The target was a DUF2934 domain-containing protein from Burkholderiaceae.

Target sequence: MTVMEAISGDPLTCFEDDSVEQAAILMNQSHVLRLAVLDRKTQRLTGVISVSDLGGIHTEPRHYEVTFFKKMSDHYGHSQHAEVMRITIVHGSKDEAIAAAMRQFERAKQVNNWSQLADGYDVTTIHHGEHGVVDEHEFTSEREARIKRRAYELWEQAGAPAGQDKEYWNRAAAEIDHQDQSEK

Starting minibinder sequence: SSYFSAAFREAIDQHAGNLLKIAASLPNPNDEIRSLMARLKASSDPEEKFRILERLYDALERYARENQ

Predicted structure:
Amino acid sequence: MTVMEAISGDPLTCFEDDSVEQAAILMNQSHVLRLAVLDRKTQRLTGVISVSDLGGIHTEPRHYEVTFFKKMSDHYGHSQHAEVMRITIVHGSKDEAIAAAMRQFERAKQVNNWSQLADGYDVTTIHHGEHGVVDEHEFTSEREARIKRRAYELWEQAGAPAGQDKEYWNRAAAEIDHQDQSEK
Amino acid sequence: SSYFSAAFREAIDQHAGNLLKIAASLPNPNDEIRSLMARLKASSDPEEKFRILERLYDALERYARENQ
Repeated sequence: MTVMEAISGDPLTCFEDDSVEQAAILMNQSHVLRLAVLDRKTQRLTGVISVSDLGGIHTEPRHYEVTFFKKMSDHYGHSQHAEVMRITIVHGSKDEAIAAAMRQFERAKQVNNWSQLADGYDVTTIHHGEHGVVDEHEFTSEREARIKRRAYELWEQAGAPAGQDKEYWNRAAAEIDHQDQSEK
Repeated sequence: SSYFSAAFREAIDQHAGNLLKIAASLPNPNDEIRSLMARLKASSDPEEKFRILERLYDALERYARENQ
């Protein structure tokens, strides 16, 4: 169990004279899309800033929750998932949120790759507003995650060309399957 | 059954405390802000708290604009 740092009772604060970058960092650390803005001298509420107000954001940010799990069998032979770790990320892209969660898992567990300690992950989009209900759920196996990571690497190496996602997936899948065969 | 992680629930609680402190410092909060504060204090449901926080941010933004 991680104990939140018990430093200072002061709430997280955002002031009018803080940089845009500082506000973005605070939003990410606080797991929110909005912050109250204060005047530093008077401490008066002067406004509210959102992620969309920060500029340079091309997609609507969402809260994502990534749950890493181990597969287990119950005594009837049915597959069950045991949670290893659950990470919340604020991001404009589901794929980027997953990548960030993988890095955070790897740092927290002190491993080079999340798949050393988990068999897969689920992604949940946390809907804000009228409902907190998940509007999308996705399961990804360790094999699929390896392929996705490798396909992204190949795509970047090729200069990030548009409209060729399937080709890079297929190439990555072939590499992963060849590696798995060679180990037998 | 909660869709929210323990870490996210903790962040909601921390942000609720922060926003309540800010709202309590307002010299003359309107009825909407007072109602949302009371609802936030009374809620134990993380999803409800999250929705109340969103509405309170909206109300605070309007308050700040009106009291420039």

All structures and changes in binding were computed, not measured.

## Mutant 1

The binder received phenylalanine in place of Glu47, glutamine in place of Glu54 and serine in place of Ala64, all in helix 3. Glu47 had no stable contact, Glu54 formed a salt bridge with target Arg34, and Ala64 rested against target Leu45 and Thr46. Predicted affinity decreased. No reliable pose emerged, possibly reflecting the lost charge pair.

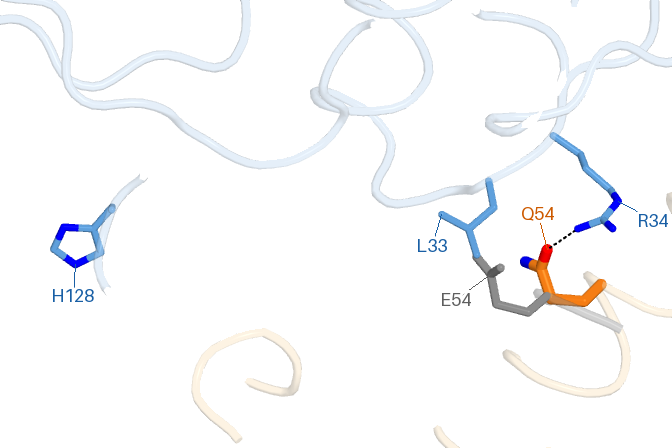
Glutamine (orange) in place of Glu54 (gray), with target Arg34 and His128 (blue). These views use one predicted model apiece and draw its polar contacts as dashes; the text goes by what most predictions agree on, which may be fewer bonds.

## Mutant 2

This mutant carried aspartate in place of His15, arginine in place of Lys21 and leucine in place of Tyr57. In helix 1, His15 touched target Ser30 and Val32, while Lys21 lacked a partner. Tyr57, in helix 3, contacted target Arg34, Leu35 and Val48 and hydrogen-bonded to the Arg34 backbone. The predicted effect was negative. Placement became uncertain, perhaps because leucine could not cover the ring's broad footprint.

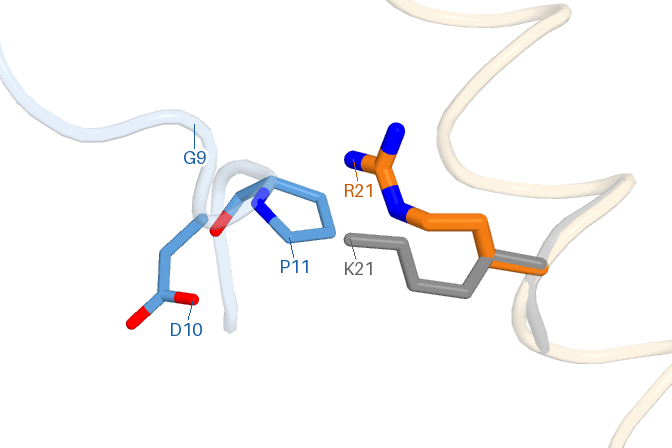
Arginine in place of Lys21, with target Gly9, Asp10 and Pro11.

## Mutant 3

Lysine in place of Asn18 accompanied serine in place of Lys21 and phenylalanine in place of Tyr57. From helix 1, Asn18 had hydrogen-bonded to the backbone of target Leu12. Predicted affinity fell, and the complex was poorly defined. A long, charged lysine may have fitted badly there.

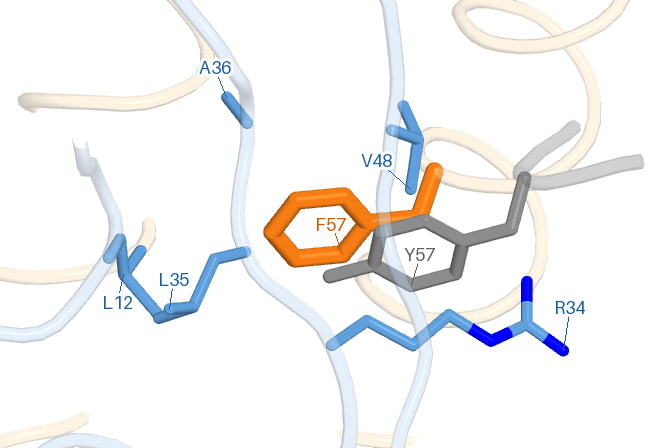
Phenylalanine in place of Tyr57, with target Arg34, Leu35 and Val48.

## Mutant 4

The only swap was arginine in place of Glu54, a salt-bridge partner of target Arg34. Its predicted effect was negative. No dependable pose remained, plausibly because two positive charges now faced each other.

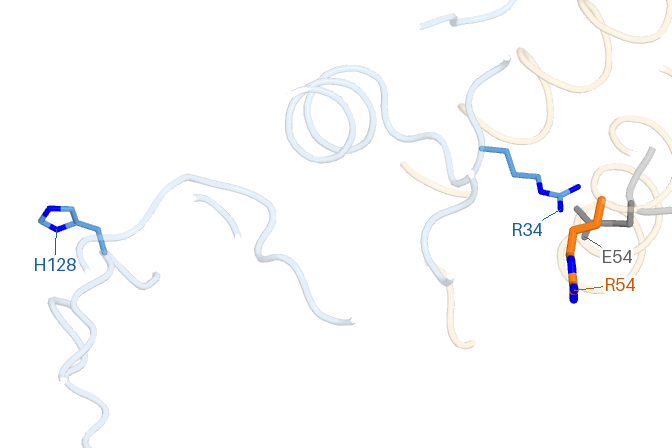
Arginine in place of Glu54, with target Arg34 and His128.

## Mutant 5

Isoleucine in place of Tyr3, a loop residue grazing target Glu65 and Val133, joined glutamine in place of Glu54 and leucine in place of Tyr57. Predicted affinity decreased. The binder could not be placed reliably, perhaps because target Arg34 lost both an acidic and an aromatic partner.

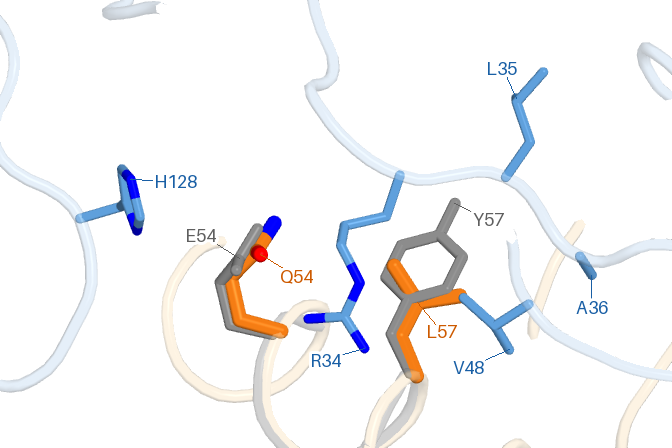
Leucine in place of Tyr57 and glutamine in place of Glu54, with target Arg34, Leu35 and Val48.

## Mutant 6

The swaps were alanine in place of Phe4, valine in place of Leu26 and glutamine in place of Ala64. In the loops, Phe4 brushed target Glu65 and Ile126, while Leu26 shared target Leu45 with Ala64. The predicted effect was negative, and the starting design remained the current lead. The pose was unresolved; altered side-chain sizes may have disturbed packing around target Leu45.

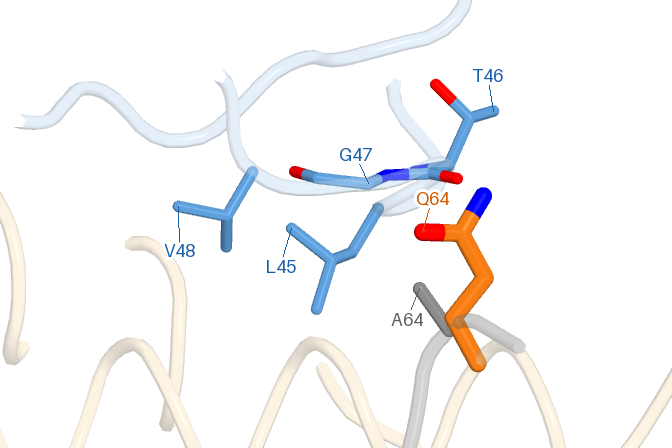
Glutamine in place of Ala64, with target Leu45 and Thr46.

## Mutant 7

This mutant combined glycine in place of Ala11, asparagine in place of His15 and lysine in place of Arg51. Ala11 had touched target His31, beside His15 on target Ser30 and Val32; Arg51 had no lasting contact. Predicted affinity increased, making this the current lead.

In a shifted pose, Gly11 grazed target Ser30, Asn15 retained target Val32 and Phe50 gained target Val133, while Lys51 stayed free. Smaller helix 1 residues may have let the binder settle differently.

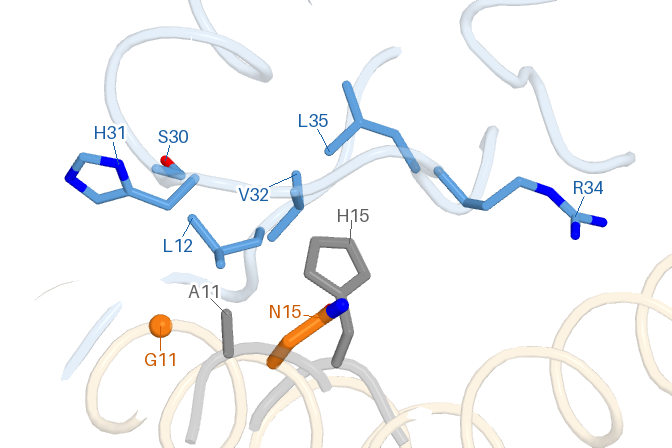
Asparagine in place of His15 and glycine in place of Ala11, with target Ser30, His31 and Val32.

## Mutant 8

Next came isoleucine in place of Tyr3, leucine in place of Ile22 and phenylalanine in place of Tyr57. Tyr3 was now unengaged, Ile22 in helix 1 touched target Thr13, and Tyr57 held its original contacts. The predicted effect was positive, and all three swaps were kept.

Ile3 remained free and Leu22 skimmed target Thr13 and Ala36. Phe57 lost the hydrogen bond but added target Ala36 to its packing. As the binder moved, Leu19 reached target Leu12 and Glu61 lost its salt bridge with target Arg34. The ring at position 57 apparently mattered more than its hydroxyl.

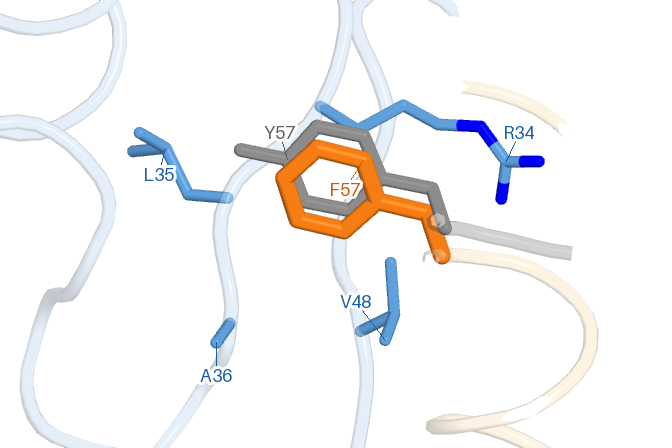
Phenylalanine in place of Tyr57, with target Arg34, Leu35, Ala36 and Val48.

## Mutant 9

The current lead received glutamate in place of Phe8, isoleucine in place of the lightly engaged Leu22 and methionine in place of Leu60. Phe8 (helix 1) had contacted target His31, and Leu60 (helix 3) target Leu45. Predicted affinity declined. In the altered pose, Glu8 had no partner, Ile22 met target Asp10, Leu12 and Thr13, and Met60 kept target Leu45. These contacts did not clearly explain the decline.

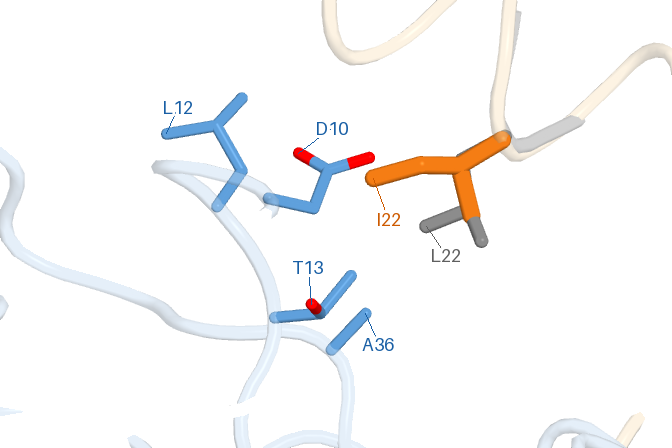
Isoleucine in place of Leu22, with target Asp10, Leu12 and Thr13.

## Mutant 10

Methionine in place of Leu60, against target Leu45, was tested alone. Predicted affinity was essentially unchanged, and the swap was not kept. Methionine preserved the contact, probably through similar hydrophobicity, although the pose moved and Asn15 left target Leu12.

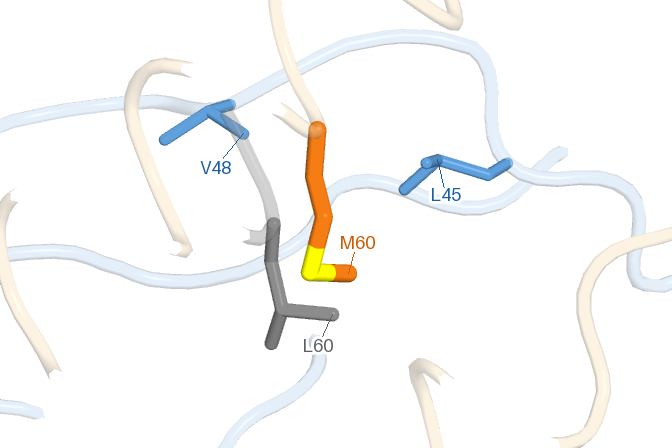
Methionine in place of Leu60, with target Leu45 and Val48.

## Mutant 11

This mutant had methionine in place of Phe8, serine in place of the unengaged loop residue Pro27 and arginine in place of Phe57. Phe8 had touched target His31, while Phe57 covered target Arg34, Leu35, Ala36 and Val48. Predicted affinity decreased sharply. No credible pose was found, and arginine probably suited neither the nonpolar patch nor its positive neighbor.

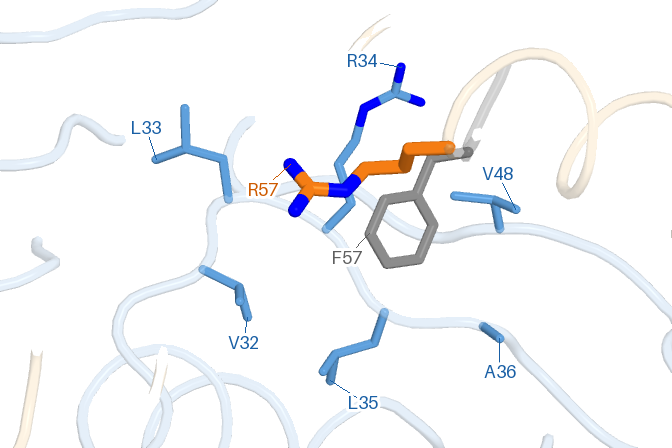
Arginine in place of Phe57, with target Arg34, Leu35 and Val48.

## Mutant 12

Helix 1 took threonine in place of Phe8, tryptophan in place of Asn15 and tyrosine in place of Asn18. Both asparagines had touched target Leu12; Asn15 also hydrogen-bonded to the target's Ser30 backbone, and Asn18 met target Pro11. The predicted effect was strongly negative. The binder had no clear placement, suggesting that bulky rings crowded this face.

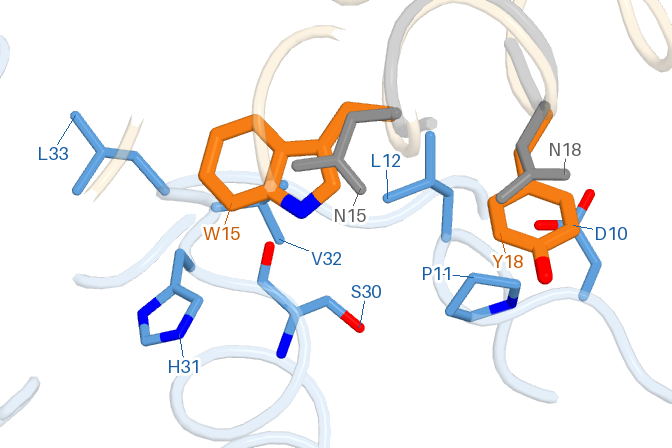
Tryptophan in place of Asn15 and tyrosine in place of Asn18, with target Pro11, Leu12 and Ser30.

## Mutant 13

Glutamate in place of Phe8 came with serine in place of both Asn18 and the binder's unengaged loop residue Asn30. Phe8 had lain against target His31, and Asn18 against target Pro11 and Leu12. Predicted affinity rose, and this became the current lead.

The pose shifted: Ser18 kept both neighbors, the other new residues made no stable contact, and Phe57 lost target Ala36. Compact serine may have fitted better at position 18, but its contribution was not isolated.

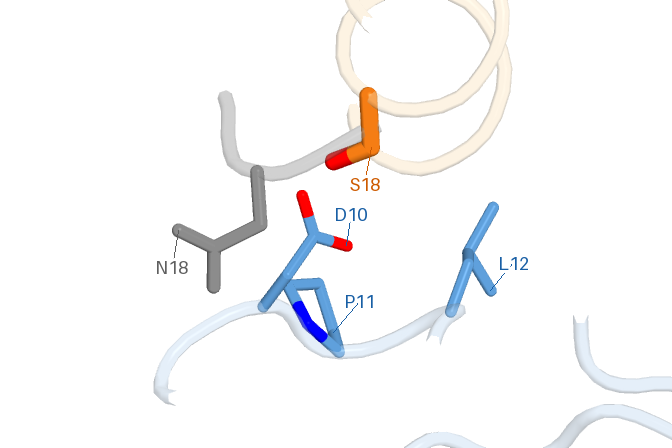
Serine in place of Asn18, with target Asp10, Pro11 and Leu12.

## Mutant 14

The swaps were valine in place of Ile3, isoleucine in place of Leu60 and leucine in place of Glu61. Ile3 had grazed target His131 and Gly132, while Leu60 and Glu61 contacted target Leu45 and Val48, respectively. A large decrease in predicted affinity followed, with no trustworthy pose. Branching near the helix backbone, or losing an acid near target Arg34, may have contributed.

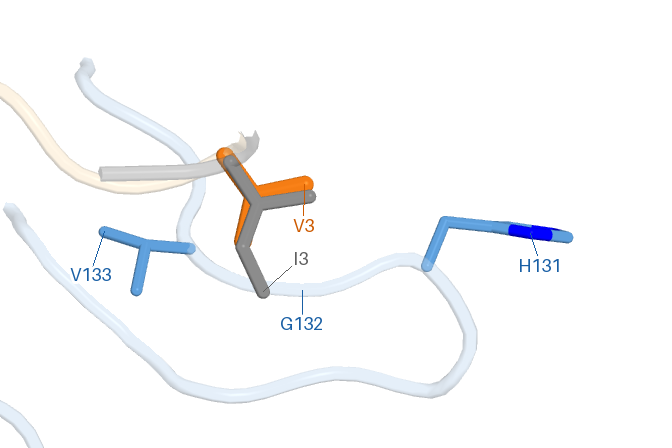
Valine in place of Ile3, with target His131, Gly132 and Val133.

## Mutant 15

Isoleucine in place of Leu22 was introduced alone. The leucine had only brushed target Thr13, Ala36, Leu38 and Leu45. The predicted effect was positive, and the swap was retained. Ile22 packed against target Leu38 and Leu45, and in the adjusted pose Glu61 regained its salt bridge with target Arg34. Because these side chains are isomers, shape was the likely cause.

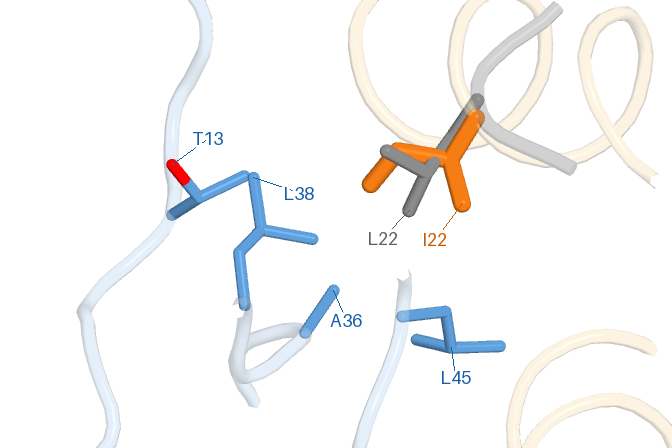
Isoleucine in place of Leu22, with target Leu38 and Leu45.

## Mutant 16

Aspartate in place of Glu8 joined leucine in place of the unengaged Glu47 and tryptophan in place of Tyr63. Glu8 had skimmed target His31 and Val90, and Tyr63 (helix 3) target Leu45. Predicted affinity dropped steeply.

Asp8 and Leu47 lacked partners, while Trp63 pressed against target Leu45. Helix 1 shifted, gaining contacts with target Leu12 and Thr13, but Ala7, Gln14 and Asn15 lost target His31, Leu12 and Val32, respectively. Those losses may have outweighed the gains.

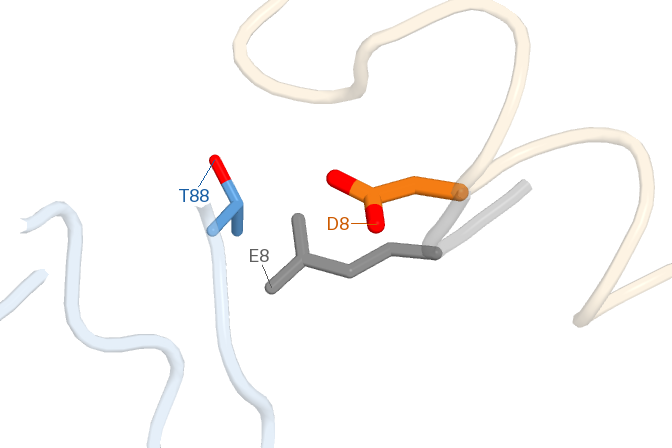
Aspartate in place of Glu8, with target Thr88.

## Mutant 17

Alanine in place of Met37 altered a helix 2 position without stable target contacts. The predicted effect was neutral, and the current lead stood. Ala37 was likewise unengaged, consistent with a site outside the interface.

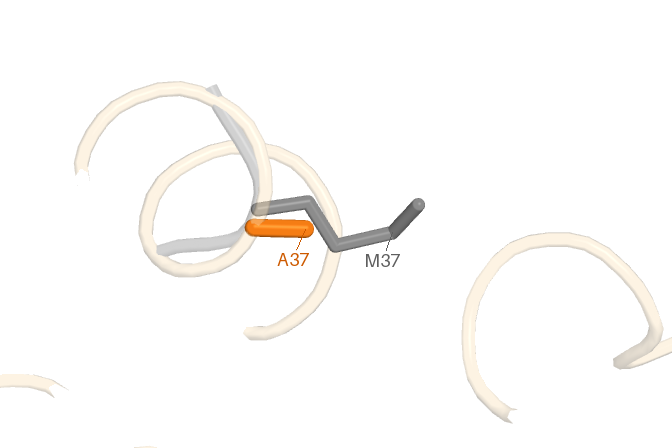
Alanine in place of Met37, with no target residue nearby.

## What the predictions favored

Mutant 15 was the best design, with far higher predicted affinity than the start and a confidently modelled interface. It had accumulated Ile3, Glu8, Gly11, Asn15, Ser18, Ser30, Lys51 and Phe57, with Ile22 restored.

Final sequence: SSIFSAAEREGIDQNAGSLLKIAASLPNPSDEIRSLMARLKASSDPEEKFKILERLFDALERYARENQ

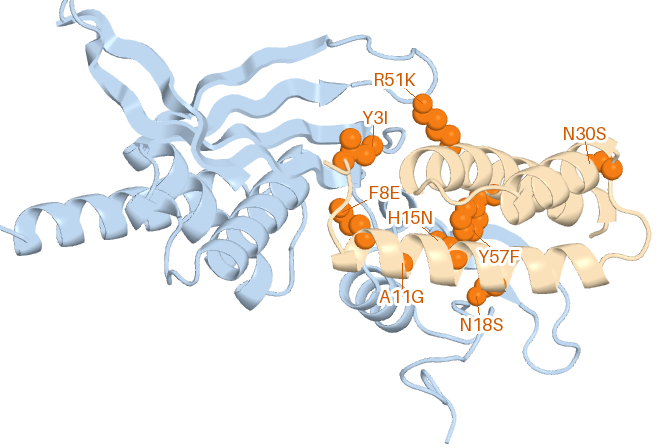
The final complex, with the target pale blue, the binder pale orange and side chains differing from the start as orange spheres.

The predictions favored an aromatic ring at binder position 57 against target Arg34, Leu35 and Val48, flanked by acids at 54, 58 and 61, the latter two forming the final salt bridges to Arg34. Around target Leu45, they favored nonpolar packing from Ile22, Leu26, Leu60 and Ala64, with methionine tolerated at 60. Helix 1 fared best with compact polar residues, Asn15 and Ser18, which hydrogen-bonded to the target backbone at Arg34 and Leu12.

Positive charge at binder position 54 was disfavored. So, on the weaker evidence of combined swaps, were nonaromatic residues at 57, bulky residues at 15 and 18, and removal of the acids facing target Arg34.